Client: The site includes a phenylalanine at the very end of the target chain. How does a binder meet it? The target is the DUF1566 domain-containing protein from Dulem virus 29, and the starting design is a 64-residue minibinder.

Target: MKLTWIENKGVLIEIDGEIPHKFIVFKRDIEEKKDWWDGKKACEDIFCRMTTSQELSIIYENKEEINKLMTENGGEPLKEDFYWSSSEYSYNSAWSQSFSNGSIYRSYGKSDGNYVRPVLAF

Starting binder: NIEFEKFSEMSEEDRRIALRMLIERLYRDIERFKKETDEDIREILIDDISEYMEAIMRLLKAMQ

A model of the two together, with the target as the first chain:
Amino acid sequence: MKLTWIENKGVLIEIDGEIPHKFIVFKRDIEEKKDWWDGKKACEDIFCRMTTSQELSIIYENKEEINKLMTENGGEPLKEDFYWSSSEYSYNSAWSQSFSNGSIYRSYGKSDGNYVRPVLAF
Amino acid sequence: NIEFEKFSEMSEEDRRIALRMLIERLYRDIERFKKETDEDIREILIDDISEYMEAIMRLLKAMQ
Repeated sequence: MKLTWIENKGVLIEIDGEIPHKFIVFKRDIEEKKDWWDGKKACEDIFCRMTTSQELSIIYENKEEINKLMTENGGEPLKEDFYWSSSEYSYNSAWSQSFSNGSIYRSYGKSDGNYVRPVLAF
Repeated sequence: NIEFEKFSEMSEEDRRIALRMLIERLYRDIERFKKETDEDIREILIDDISEYMEAIMRLLKAMQ
């Protein structure tokens, strides 16, 4: 796995494997905690999307290096709190993950507020 | 899910599915490159296109 700072965008993650997988962790969170629908829309408004739950887990596993690159290059480090994913559990709940300890919450209520880190998909 | 499997471990049917998927993703990247105006993103797309071409070549060898 390779992590690279992309000027004015964020951290490019390149996953090792037979099939290419890469995405950019955007340089900052969506401003303030958002409910799931507002968070999804806010990402779309800047031509990004929410992470999948799998992508969110990858970001968590690499949090220390990602945050180092963010801090060194004027980006916003990921917070020690819950982040939304686009992965739905039901019509009114979705997956989220704590970035303080990595705990995954599959049935987090969509009307509750969580942080959102946009990604640029490839 | 074939997206994360090694080509050598796939069935013949799964390799054919993977080949079509790689070709479709290569085409998608080429079309995105033609429309993209951000130079950093364009460079990433060039690298991604090259990697898809290399993956296609490796998969074709595995289908021999």

Consultant: That residue is target F122. I41, I44 and L45 in the binder's second helix rest against it, while the first helix and the opening loop meet the target's E18 to H21 stretch. Every structure and outcome here is computed, with none measured in a laboratory. Each variant is compared with the baseline, the best design so far.

Client: What does the replacement D48A do, in the binder's second helix?

Consultant: Predicted affinity is much higher, and this becomes the baseline. D48 forms a salt bridge with target K22, whereas alanine only grazes K22 and F122. Binder D29 and Y52 now reach F122, with Y52 also hydrogen bonding to its backbone, though binder R58 loses its salt bridge to target E18. The smaller, uncharged side chain probably lets the helices settle around F122.

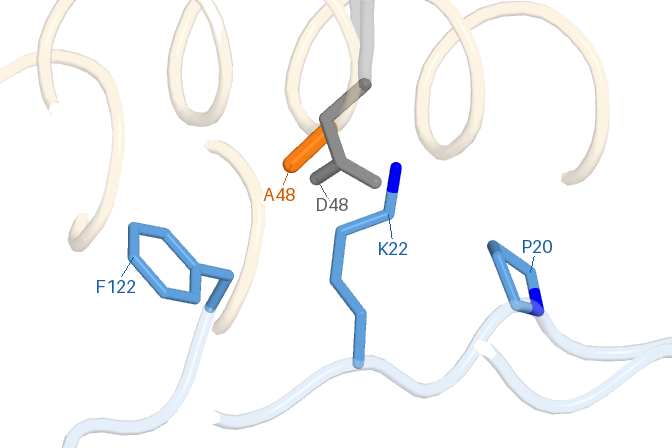
D48A near target P20, K22 and F122, with the old side chain gray, the new one orange and target residues blue. Each close-up shows one of several predicted models, with close polar atoms joined by dashes; the discussion ignores those that don't recur across predictions.

Client: And R32L, in the first helix?

Consultant: Predicted affinity is about the same, so arginine stays. R32 lies against target L120 and hydrogen bonds to the backbone of A121, while leucine keeps no lasting contact. The returning salt bridge from binder R58 to target E18 may offset that loss.

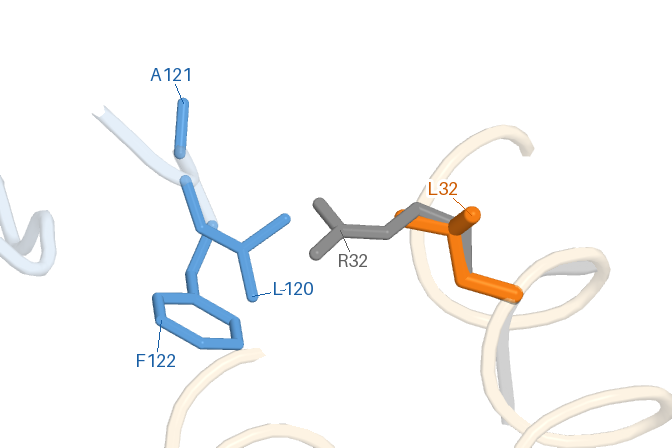
R32L beside target L120, A121 and F122.

Client: What about D38R, in the loop between the helices?

Consultant: It is predicted to weaken binding greatly. D38 only brushes target K9 in the baseline, and with arginine the binder cannot be placed reliably. A long, positive side chain may be repelled by that lysine, but there are no dependable contacts to confirm it.

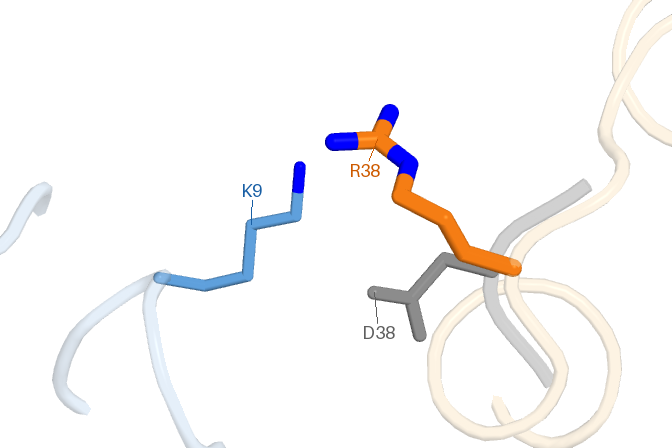
D38R near target K9, with the variant laid onto the earlier design's pose.

Client: And D38A?

Consultant: Predicted affinity hardly moves, and D38 stays. Alanine gives up the faint touch on target K9, while binder N1 and E3 gain hydrogen bonds to target Q54 and H21. The negative charge seems dispensable, so arginine's penalty probably comes from what it adds.

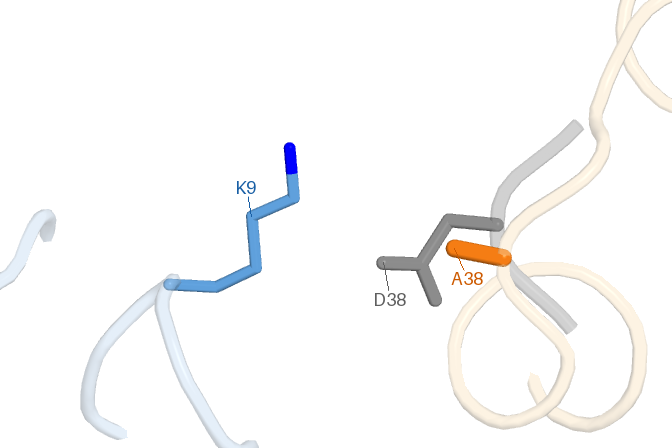
D38A near target K9.

Client: How does R32M fare?

Consultant: It is predicted to strengthen binding and joins D48A in the baseline. Methionine loses arginine's hydrogen bond to target A121, but keeps the L120 contact and adds one with F122. Its flexible, unbranched chain may reach a nonpolar surface that leucine misses.

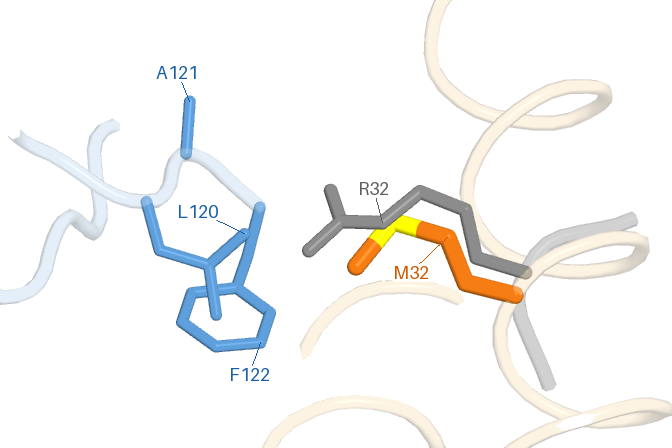
R32M beside target L120, A121 and F122.

Client: What happens with L22V, also in the first helix?

Consultant: There is no real change in predicted affinity, so leucine remains. Both side chains rest on target I19, suggesting that the smaller one still covers enough of this nonpolar spot.

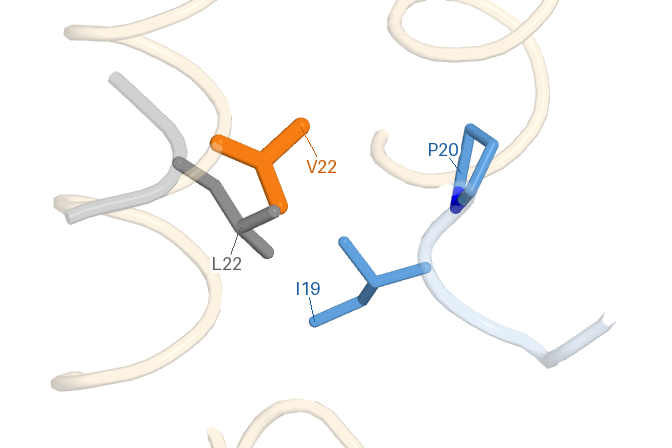
L22V beside target I19 and P20.

Client: And F7L, in the opening loop?

Consultant: Predicted affinity is lower. Like phenylalanine, leucine lies against target E18 and I19 and makes a backbone hydrogen bond to E18. The contacts don't explain the drop, though a flat ring may cover this surface better.

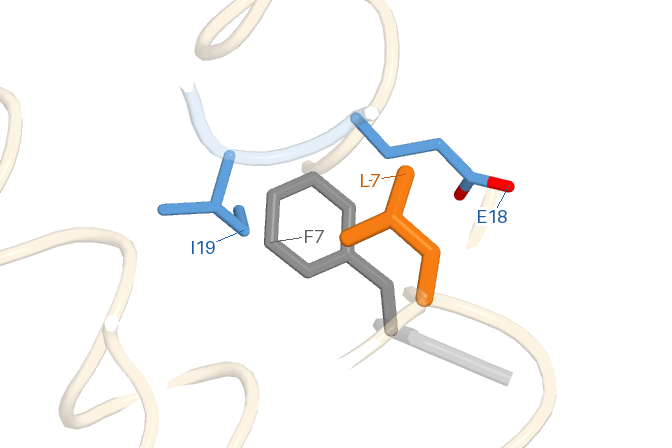
F7L against target E18 and I19.

Client: What does R28L do, in the first helix?

Consultant: This replacement is predicted to weaken binding. R28 stretches along target A121 and F122 and hydrogen bonds to the F122 backbone. Leucine holds none of these contacts, and binder Y52 slips off target P20. Arginine's reach and polar tip both seem useful at the target's chain end.

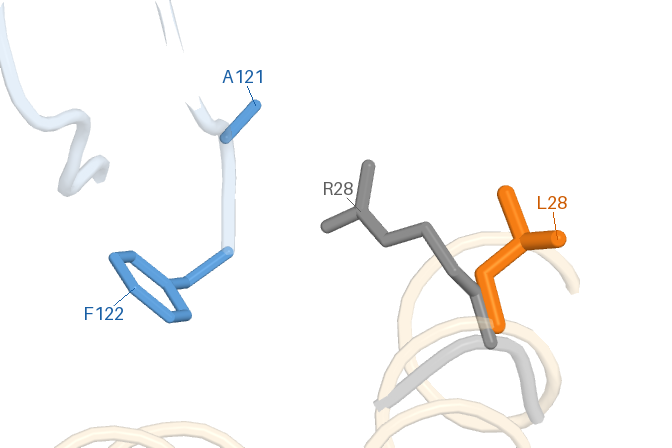
R28L beside target A121 and F122.

Client: And A18M, earlier in that helix?

Consultant: It lowers predicted affinity. Binder A18 scarcely reaches target I19. Methionine does settle against it, but binder M21 loses its own contact there, so the added bulk may simply displace a useful neighbour.

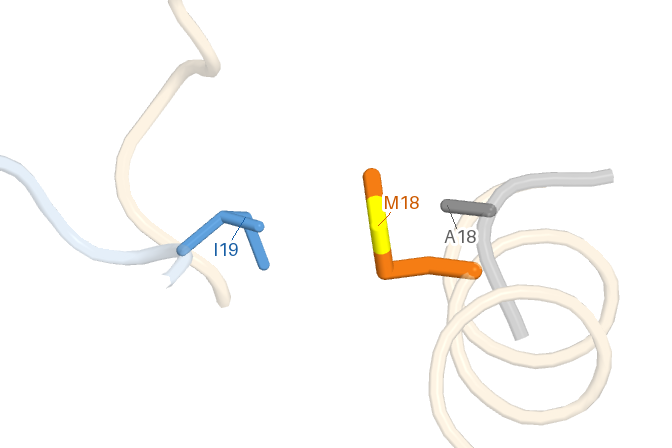
A18M beside target I19.

Client: How about A48Y?

Consultant: Predicted affinity is far lower. Alanine rests on target K22 in the baseline, while tyrosine spreads over P20, H21, K22 and F122 and hydrogen bonds to the backbones of H21 and K22. Those extra contacts don't account for the outcome. Since aspartate also does worse than alanine, the likely reading is that this position has little room.

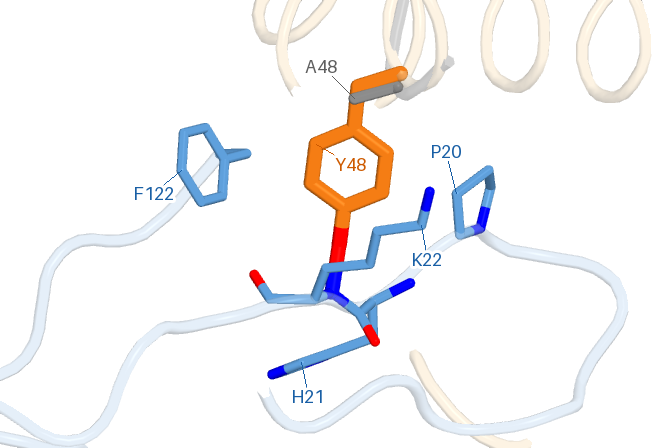
A48Y among target P20, H21, K22 and F122.

Client: What about D29F, in the first helix?

Consultant: It is predicted to weaken binding sharply. Phenylalanine touches target F122, as aspartate does, but its neighbours rearrange. Binder R28 no longer lies against F122, Y52 trades its backbone hydrogen bond there for one to target P20, and binder M21 leaves target I19. The ring probably crowds the space around F122.

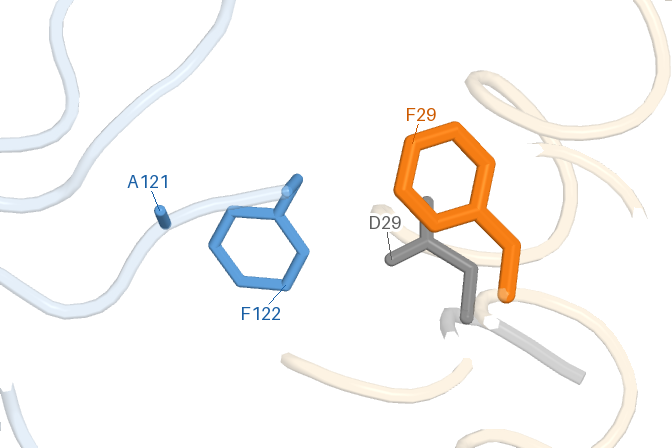
D29F beside target A121 and F122.

Client: And R25A, one turn earlier?

Consultant: Predicted affinity drops. R25 only skims target I19 and P20, and alanine has no stable contact. Binder R28 also stops resting on target F122, so R25 may help by holding its neighbours in place.

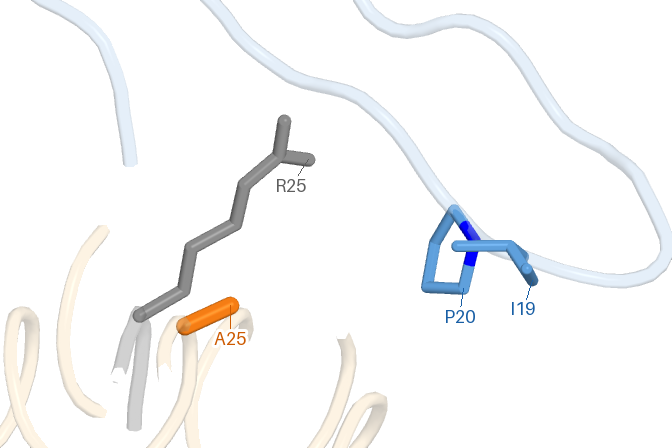
R25A near target I19 and P20.

Client: What does D29E do?

Consultant: Predicted affinity is much lower. Glutamate still touches target F122, but binder R28 and M32 both lose their packing against it. The charge is unchanged, which suggests that even one extra carbon is too much here.

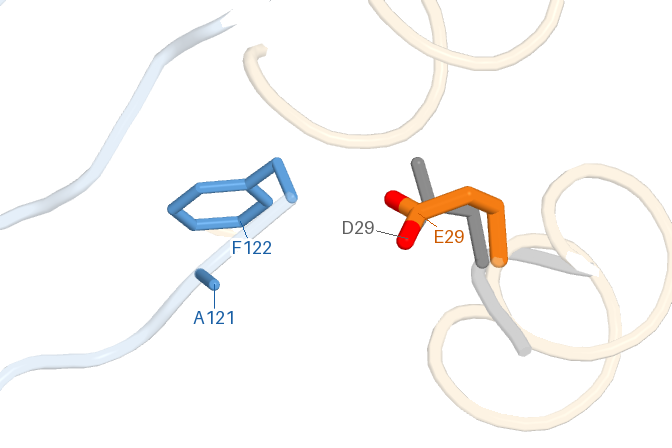
D29E beside target A121 and F122.

Client: And F7M?

Consultant: This variant is predicted to weaken binding. Methionine still touches target E18, but loses phenylalanine's backbone hydrogen bond and its contact with I19. Binder M21 also leaves I19, and new contacts from binder R25 to target P20 and H21 evidently don't compensate. As with leucine, the ring's shape may be what is missing.

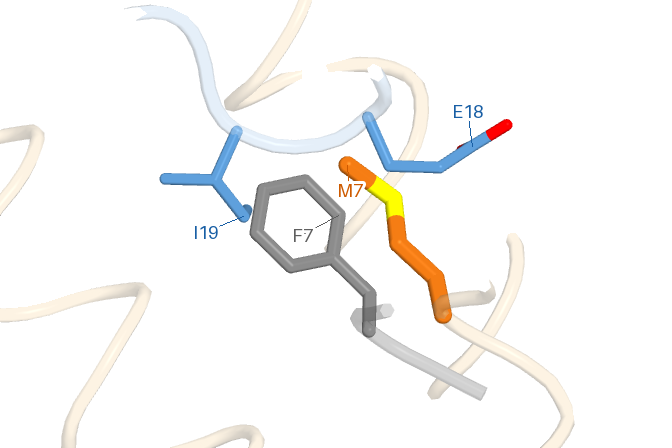
F7M near target E18 and I19.

Client: How does E3L fare, near the binder's start?

Consultant: Predicted affinity is essentially unchanged, and E3 stays. Glutamate only grazes target I19 and H21 in this baseline, and leucine is just as loose against those and Q54. The position seems too peripheral for a nonpolar side chain to gain much.

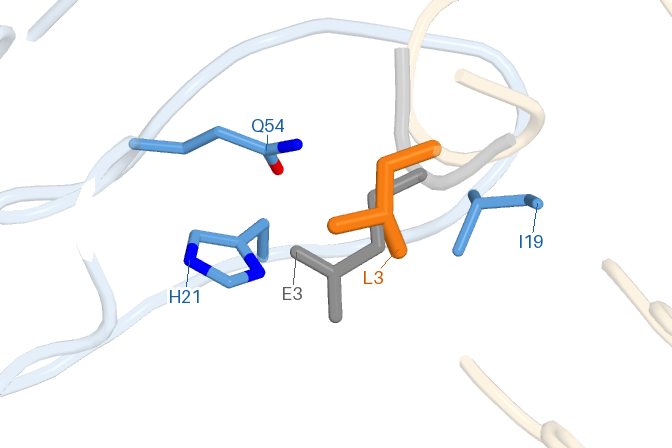
E3L near target I19, H21 and Q54.

Client: And I41L, in the second helix?

Consultant: It leaves predicted affinity about level, so isoleucine is kept. I41 lies against target K9 and F122, whereas leucine keeps only K9. The other residues around F122 may make that loss tolerable.

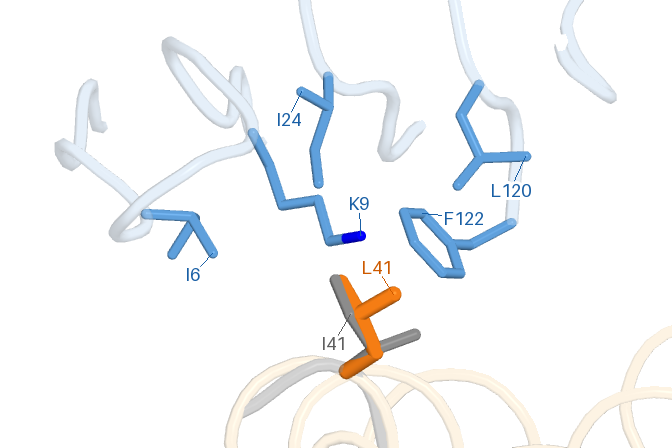
I41L among target I6, K9, I24, L120 and F122.

Client: What about D29N?

Consultant: Predicted affinity is higher, and the replacement enters the baseline. Asparagine keeps the contact with target F122 and adds a hydrogen bond to its backbone, while binder R28 shifts from F122 to bond with the backbone of target A121. Unlike glutamate or phenylalanine, asparagine matches aspartate's size. It also swaps a negative charge for a hydrogen bond donor, which plausibly suits the carboxylate ending the target chain.

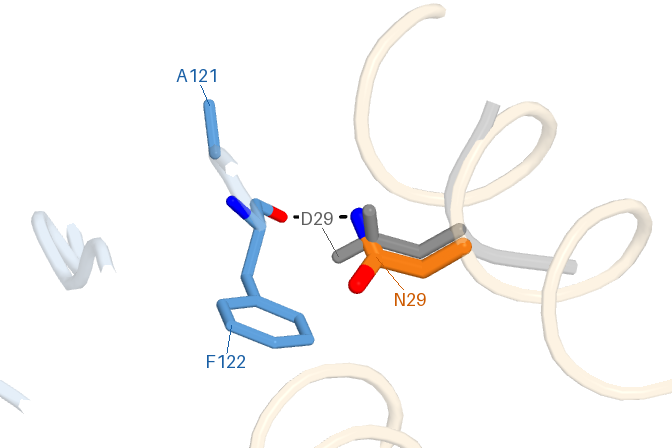
D29N beside target A121 and F122.

Client: And F7W?

Consultant: It is predicted to weaken binding. Tryptophan still covers target E18 and I19 but loses the backbone hydrogen bond to E18. Binder N1 and E3 also lose their hydrogen bonds to target Q54 and H21. The larger ring probably shifts the opening loop, so aromatic character alone seems insufficient.

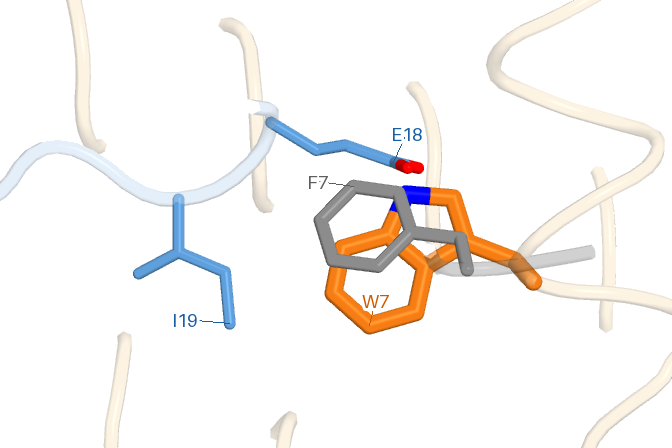
F7W against target E18 and I19.

Client: Which design comes out best overall?

Consultant: The one carrying D48A+R32M+D29N. Its predicted affinity is far higher than the starting design's, and its interface is modelled with confidence.

Final binder: NIEFEKFSEMSEEDRRIALRMLIERLYRNIEMFKKETDEDIREILIDAISEYMEAIMRLLKAMQ

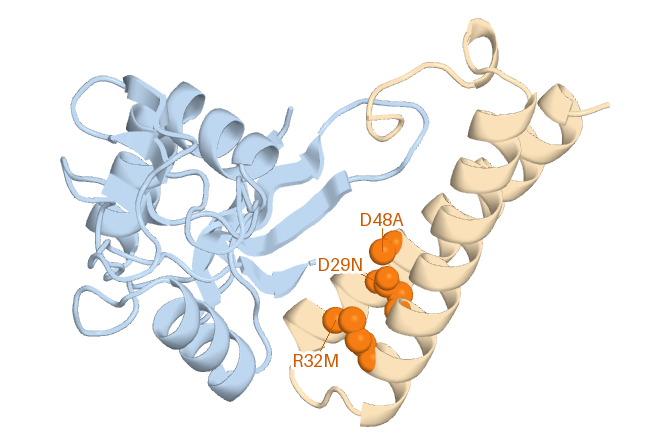
The final complex, with the target pale blue, the binder pale orange and the side chains that differ from the start as orange spheres.

Client: So what does this target want from a binder?

Consultant: The predictions favor a close fit around target F122, with nonpolar contact to the residue and hydrogen bonds to the backbone at the chain end. Binder M32, I41, I44, L45 and Y52 supply the packing, and R28, N29 and Y52 the hydrogen bonds. Position 29 does best with a compact, neutral donor, 32 with a flexible nonpolar chain, and 48 with alanine, even at the cost of a salt bridge.

Along target E18 to H21, they favor phenylalanine at binder position 7 over leucine, methionine or tryptophan, with M21 and L22 resting on target I19, a small residue at 18 and arginine at 25. Binder positions 3, 22 and 41 tolerate the leucine or valine tried there, and 38 tolerates alanine. The predictions argue against extra bulk at 18, 29 and 48, shortening R25 or R28, and arginine at 38 near target K9.